# Designing a minibinder against a DUF1844 domain-containing protein

The target is a bacterial DUF1844 domain-containing protein.

Target sequence: MSSLWTPDGEHQVPPKGDEGPGGRAPADTAASETDQPGDPSGDTLRAAAAAMGLDIDEMGPEELEQLRTELAEMMRVRREVAATPASEMLTNHMMRLFDLTTIYLEGDPPAFGEAATVIEAFRAVLDALGDRLGDSEPTLREALGQLQMLFVQLKNAQDSAAG

Starting binder sequence: SFLKILAKLVLHQVENKGNKRVFKSDIIFLYKKLKKNPEIDKEEVDELLDKAKKYVASGDDDEEERDKLIDFMEKFIEKLQ

Folding the sequences together gives this model.
């Protein structure tokens, strides 16, 4: 049904590319951290607000605290993703491409052109990366085969019904 | 089957100690698809989710909840088409 626990869907946070570990990477911080690691600075908060079309000088205290909390969560999430191997993240996205293909093929009538486009993208990633996808690569290759088989089965069924 | 492939991909994430936020996203995605399938025992699907919640809540060094989830998923996947 809906999400099994909160928050619903994803941790959707507004700014793209405005924050990041890069802005918090002073040269040799091995000696010390900034005073609030993971907490946004005033400059970071202003930049994030501006990216959303907001001026923090015009925000009330409750609105500003909510923005600060949301930005801190976004920064935490981004640090977690940045520490995650690309193979894990790509597998997650490939699962969505797999699902998207089935959505097109399960349509009435099936959207064969769109499904073929997604299958081609799915295959391109597998062919380009191979074992760089990690332990999931064989299962993703199996997934490609099953998508191709379903495509052909549905196409044959359509051709038989038309004939 | 498509559900079997999705479940295998999620199992790989657990076996590799993958990012739990990514796992949460994927297990919710899988759960929704499993619940829509009338041929699948709803109590087993709910038990899968319960074990997933315990795994997510466990510490990164806690192998017990991870092992329980893996064992359950292996058996669950064998029953899927």
């Amino acid at each position: 049904m809906s999400s099994l626990w909160t928050p619903d869907g994803e941790h959707q946070v507004p700014p793209k590319g405005d924050e990041g570990p890069g802005g918090r990477a002073p040269a040799d911080t091995a000696a010390s951290e900034t005073d609030q690691p993971g907490d946004p600075s005033g400059d970071t908060l202003r930049a994030a607000a501006a990216a959303m079309g907001l001026d923090i000088d015009e925000m009330g205290p409750e609105e500003l605290e909510q923005l600060r909390t949301e930005l801190a969560e976004m920064m935490r999430v981004r640090r977690e993703v940045a520490a995650t191997p690309a193979s894990e993240m790509l597998t997650n996205h490939m699962m969505r491409l797999f699902d998207l293909t089935t959505i097109y093929l399960e349509g009435d009538p099936p959207a064969f052109g769109e499904a073929a486009t997604v299958i081609e993208a799915f295959r391109a990633v597998l062919d380009a990366l191979g074992d760089r996808l990690g332990d999931s690569e064989p299962t993703l290759r199996e997934a490609l085969g099953q998508l191709q088989m379903l495509f052909v089965q549905l196409k044959n069924a359509q051709d038989s019904a038309a004939g | 089957s498509f559900l079997k492939i999705l479940a295998k991909l999620v199992l790989h994430q657990v076996e590799n100690k993958g990012n739990k936020r990514v796992f949460k996203s994927d297990i919710i995605f899988l759960y929704k698809k499993l619940k829509k399938n009338p041929e699948i025992d709803k109590e087993e699907v709910d038990e899968l989710l319960d074990k997933a919640k315990k795994y997510v809540a466990s510490g990164d060094d806690d192998e017990e909840e991870r092992d329980k989830l893996i064992d359950f998923m292996e058996k669950f996947i064998e029953k899927l088409q």

All structures and outcomes here are computed rather than measured, so real binding may differ.

## Helix 1, helix 2 and the loop between them

Are the binder mutations N16F and I27A tolerated together without loss of affinity? No, predicted affinity falls, and the starting design remains the parent, the best design so far on which each candidate is built. In helix 1, the binder's N16 hydrogen-bonds to target D135, whereas phenylalanine can only rest against it. In helix 2, I27 lies against target W5, which alanine hardly reaches. A backbone hydrogen bond between binder S25 and target R96 also disappears. Either mutation could be responsible.

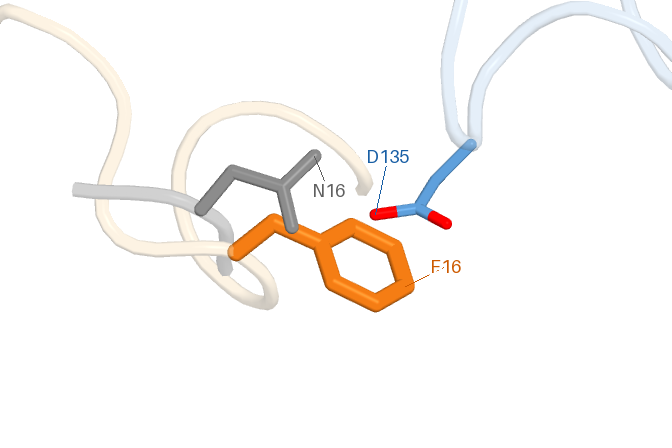
N16F beside target D135, with the old side chain in gray, the new one in orange and the target in blue. These views use one predicted model apiece and draw its polar contacts as dashes; the discussion ignores those that don't recur across predictions.

If L9Q were the only difference from the parent, would binding remain the same? No, it is predicted to decrease. The binder's L9, in helix 1, sits against target M95, T139 and L140. The glutamine candidate cannot be placed reliably on the target, but a polar amide is probably a poor match for this largely hydrophobic patch.

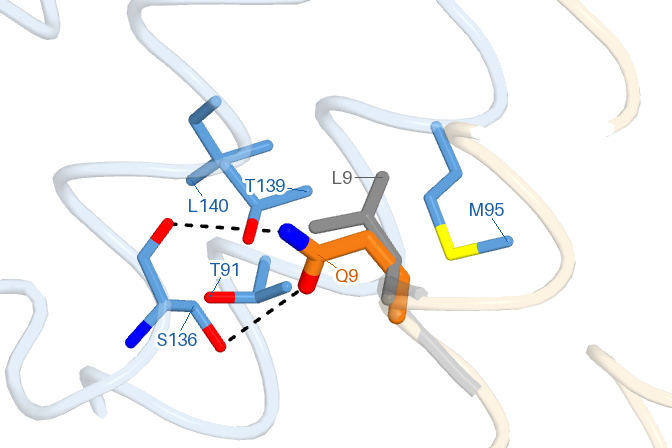
L9Q among target T91, M95, S136, T139 and L140.

How does binding fare with R21L and F29Y, both in helix 2? Modelled binding is impaired. The binder's R21 forms salt bridges with target E73 and E80, hydrogen-bonds to H11 and touches V77, while binder F29 lies against target M95, R96 and D99. The candidate's binding arrangement is uncertain. Leucine cannot replace arginine's charge, but this pair does not separate that cost from the tyrosine's.

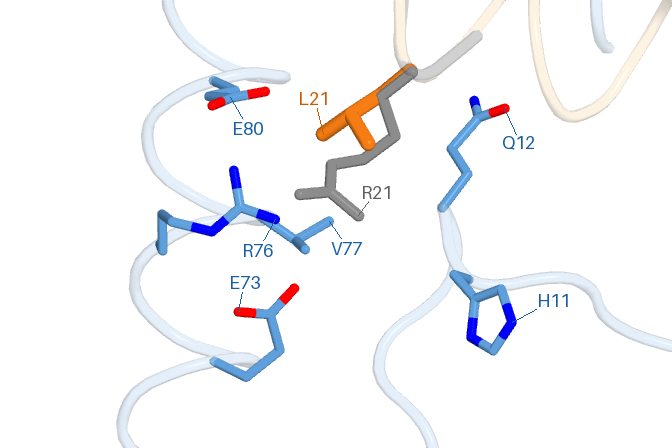
R21L with target H11, E73, R76, V77 and E80.

Is binding preserved in the H12Y candidate? No, the prediction is that it weakens. In helix 1, the binder's H12 touches target S136 and hydrogen-bonds to T139. Tyrosine keeps both interactions and also reaches target D135, while binder S1 gains a hydrogen bond to target Q146. These contacts do not explain the decline.

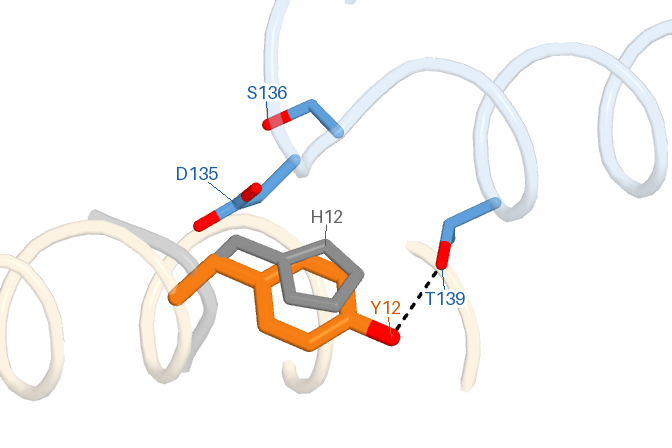
H12Y next to target D135, S136 and T139.

## Around target W5 and the M95 to D99 patch

Is I28L better than the parent, worse, or a tie? It is a predicted tie, and the mutation is not kept. Both side chains meet target W5 from helix 2, which suggests that either hydrophobic shape serves. The backbone hydrogen bond between binder S25 and target R96 is lost here too, at no apparent cost.

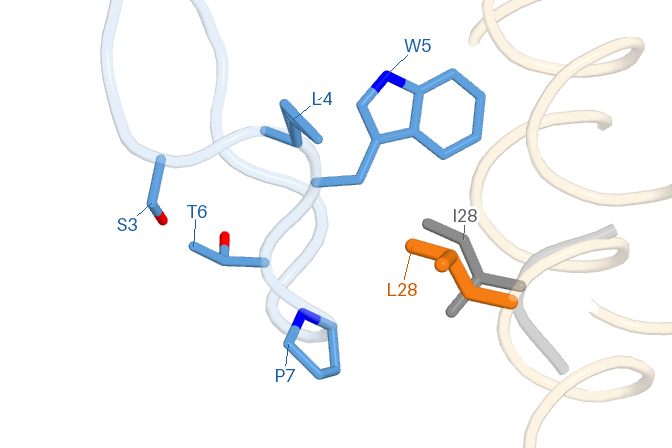
I28L alongside target S3, L4, W5, T6 and P7.

Do K17G and K24F compromise binding relative to the parent? Yes, they are expected to. The binder's K17 is a loop residue with no lasting target contact, and its K24 leans on target W5 from helix 2. No dependable complex emerges for the pair. Glycine may loosen the loop, or the rigid phenyl ring may fit less well than a flexible lysine.

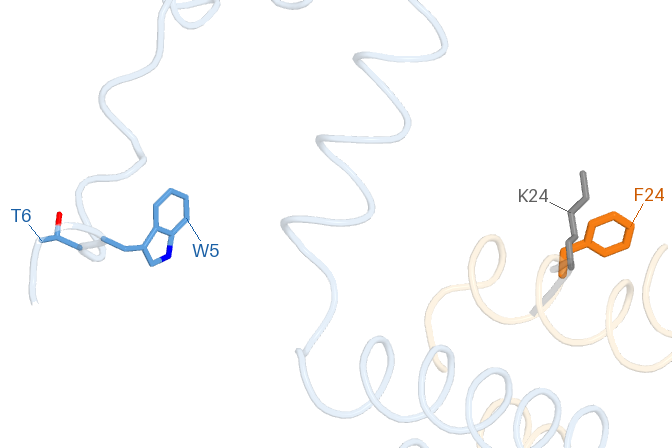
K24F near target W5 and T6.

Is F29Y tolerated on its own? No, computed affinity drops. The binder's F29 covers target M95, R96 and D99, and with tyrosine the binder's placement becomes uncertain. The added hydroxyl may lack room or a hydrogen-bond partner. This mutation could therefore account for the earlier result with R21L, leaving the importance of R21 unresolved.

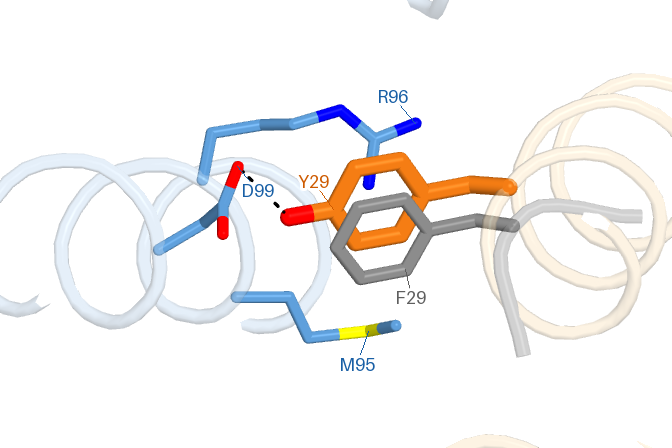
F29Y facing target M95, R96 and D99.

If L6F and K33Y were the only changes, would binding hold steady? No, modelled binding decreases. The binder's L6, in helix 1, nestles against target M95 and F98, while its K33, in helix 2, forms a salt bridge with target D99. The new contacts cannot be assigned with confidence. Crowding at position 6 and loss of the charge at position 33 are both plausible causes.

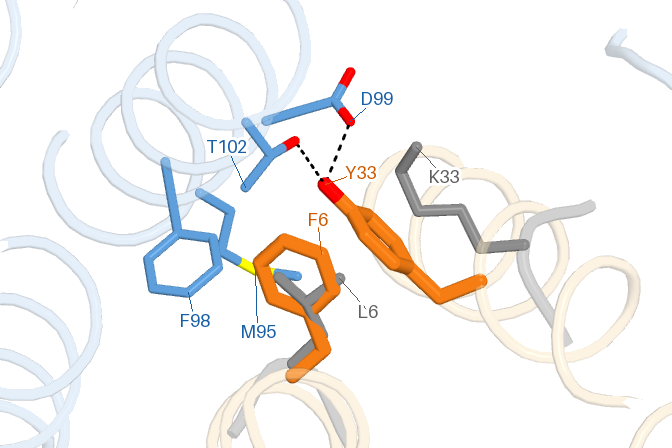
L6F and K33Y with target M95, F98, D99 and T102.

What does D26N do to binding? Predicted binding improves, and this candidate becomes the parent. In helix 2, the binder's D26 hydrogen-bonds to target N92, touches M95 and forms a salt bridge with R96. Asparagine keeps the N92 bond and the M95 contact, and meets R96 through a hydrogen bond instead, although binder S25 loses its backbone bond to R96. A neutral amide may be easier than a carboxylate to shield from water beside the methionine, which could outweigh the lost salt bridge.

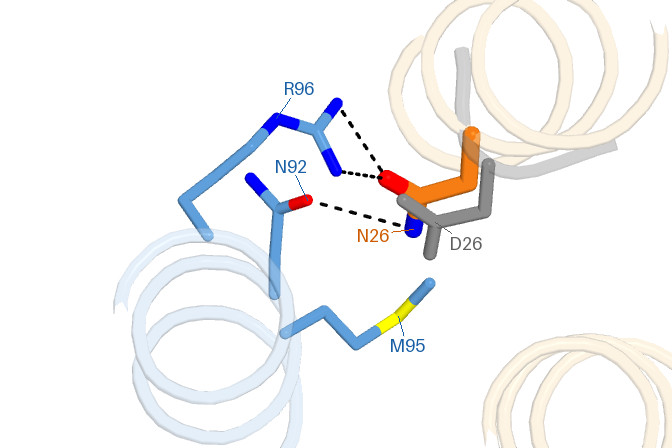
D26N beside target N92, M95 and R96.

## The contacts of helices 1 and 3

Does the K8Y candidate preserve binding? No, binding is predicted to be reduced. From helix 1, the binder's K8 lies along target T139 and forms a salt bridge with E142. Tyrosine only grazes T139 and has no positive charge, so the missing ion pair is a likely part of the cost.

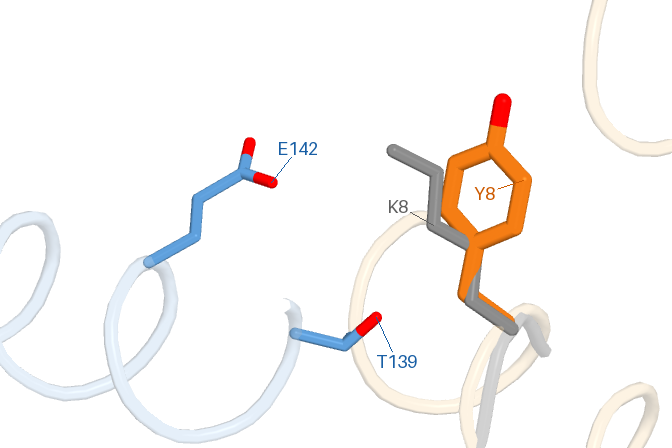
K8Y near target T139 and E142.

Do N37A and K53M together come out ahead, behind or level? They come out about level in the prediction, so the parent is unchanged. Binder position 37, in a loop, has no persistent target contact with either side chain. In helix 3, K53 touches target W5 and methionine does not. Binder K24, L49 and V56 also let go of W5, which suggests that these contacts contribute little.

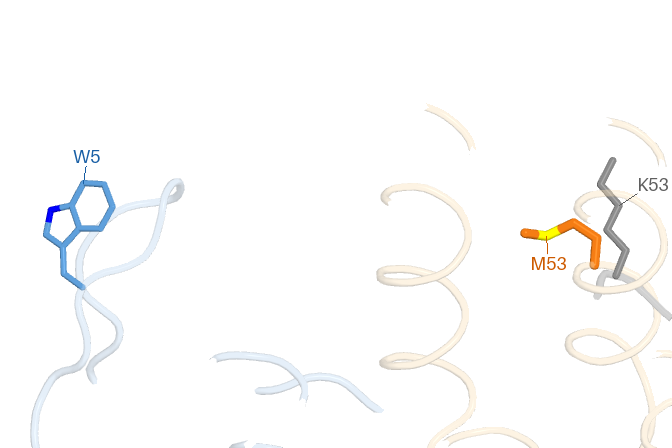
K53M with target W5.

Is binding compromised by L9A with K53R? Yes, the predicted loss is large, and the binder finds no well-defined position. Alanine is probably too short to fill the space that binder L9 occupies against target M95, T139 and L140. Arginine keeps the charge of binder K53, which touches target W5. The earlier L9Q result makes position 9 the likelier cause, though neither mutation is tested alone.

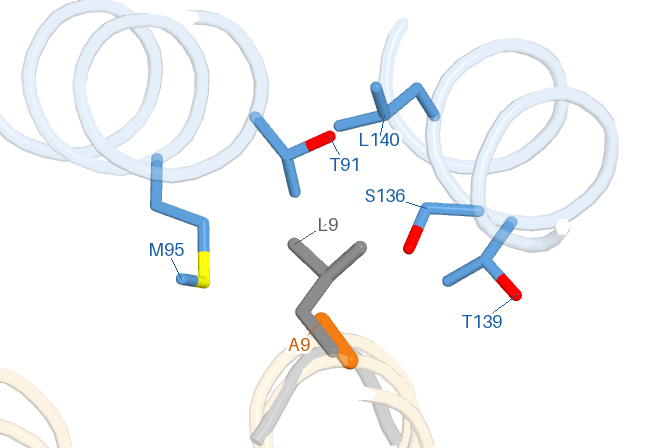
L9A surrounded by target T91, M95, S136, T139 and L140.

Can helix 3 take K53S and V56I without losing affinity? Yes, computed affinity is essentially unchanged, though neither mutation is carried forward. Both binder positions lose their contact with target W5, as do binder K24 and L49. Once more, the contacts between helix 3 and W5 look dispensable.

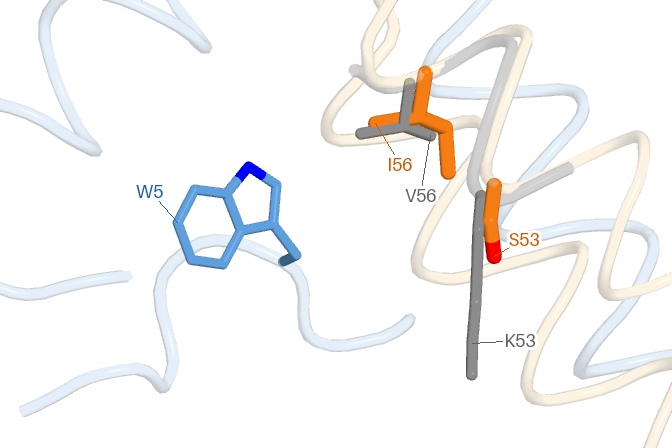
K53S and V56I with target W5.

Would binding stay the same if F2K and H12K, both in helix 1, were the only differences? No, it is expected to increase, and both join D26N in the new parent. The binder's F2 contacts target F98, T102, Q146 and L150, of which lysine retains F98 and T102. At binder position 12, lysine gives up the hydrogen bond to target T139 and just brushes D135 and S136. Binder K24, L49 and K53 also part from target W5.

These losses do not explain the gain. One possibility is that the added positive charges suit nearby target E106 and D135, but neither mutation can be credited separately.

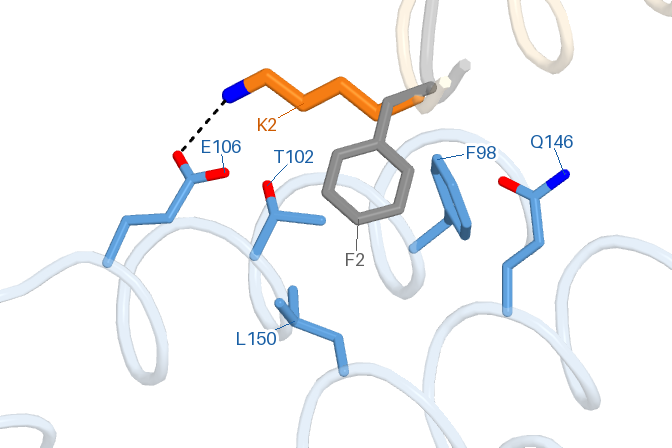
F2K among target F98, T102, E106, Q146 and L150.

## Along helix 2

How does V22W affect binding? Modelled binding improves, and the mutation passes into the parent. The binder's V22 touches target M89 and N92. Tryptophan spreads across target E80, V81, T84 and M89 and hydrogen-bonds to T84, so the gain plausibly comes from a broad ring that also carries a hydrogen-bond donor.

The binder shifts on the target as well, which may contribute. Its K24, K53 and V56 now reach target W5, its N19 loses a hydrogen bond to target T84, and its R21 is no longer close to the like-charged target R76.

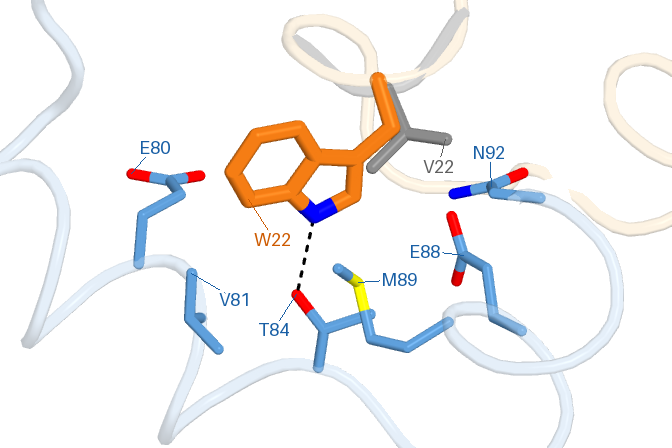
V22W, with the old binder laid onto the new pose, beside target E80, V81, T84, M89 and N92.

Is binding preserved with I27P? No, predicted binding falls sharply. The binder's I27 rests against target W5, and proline makes no stable target contact. Binder K24 and K53 also lose W5, and binder K33 no longer packs against target D99. Proline lacks the backbone NH that a helix uses for hydrogen bonding, so it may distort helix 2 as well as remove a hydrophobic contact.

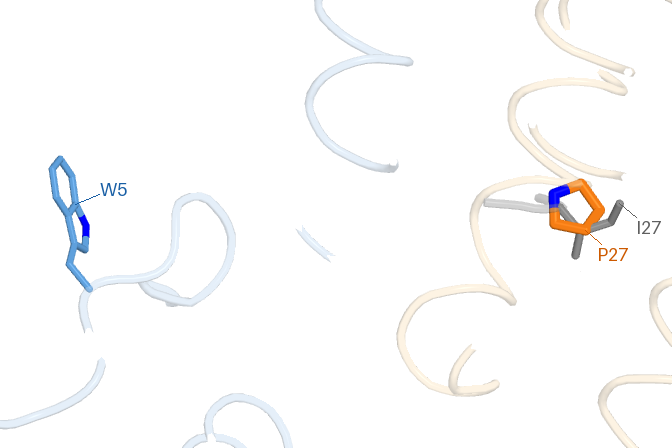
I27P next to target W5.

Is the reversal N26D better, worse or a tie? It is far worse by prediction, so asparagine stays. The binder's N26 hydrogen-bonds to target N92 and R96. Aspartate keeps the contact with target M95 and restores the salt bridge with R96, but lacks the N92 bond that it makes in the starting design. That difference may explain why the charge seems to cost more in this parent.

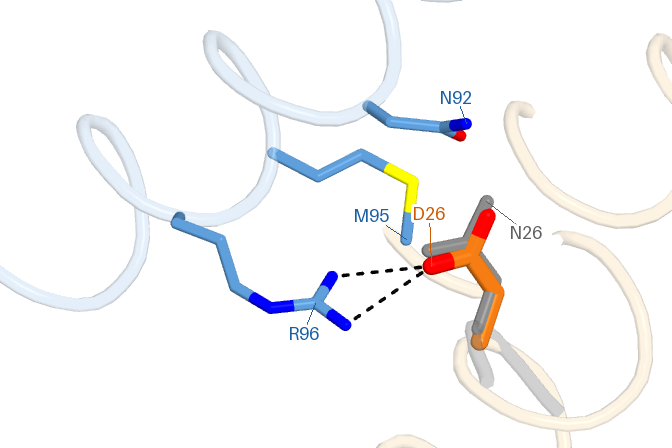
N26D with target N92, M95 and R96.

## The interface as a whole

The best design carries F2K, H12K, V22W and D26N. It is predicted to bind far better than the starting design, and its interface is modelled with confidence.

Final binder sequence: SKLKILAKLVLKQVENKGNKRWFKSNIIFLYKKLKKNPEIDKEEVDELLDKAKKYVASGDDDEEERDKLIDFMEKFIEKLQ

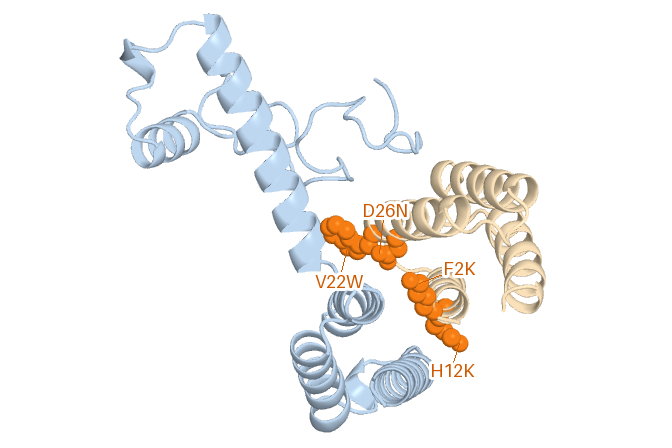
The whole final complex, with the target in pale blue, the binder in pale orange and the side chains that differ from the start as orange spheres.

The predictions favor a hydrophobic center in which binder L6, L9 and F29 gather around target M95, with binder I5 and L6 against target F98. Beside this center, they favor a neutral asparagine at position 26, bonded to target N92 and R96, and a tryptophan at position 22 that spans target E80, V81, T84 and M89.

Around the edge, they favor positive side chains facing the target's acidic residues. In the final complex, binder K2, K8, R21 and K33 form salt bridges with target E106, E142, E73 and D99, respectively, and binder K12 lies against target D135. Of these, only position 8 is tested alone. Target W5 appears best served by aliphatic side chains at binder positions 27 and 28, while its contacts with helix 3 seem optional.

The predictions argue against a polar or, probably, a small residue at position 9, tyrosine at 8, 12 or 29, proline at 27, and aspartate at 26, even though that aspartate offers a salt bridge.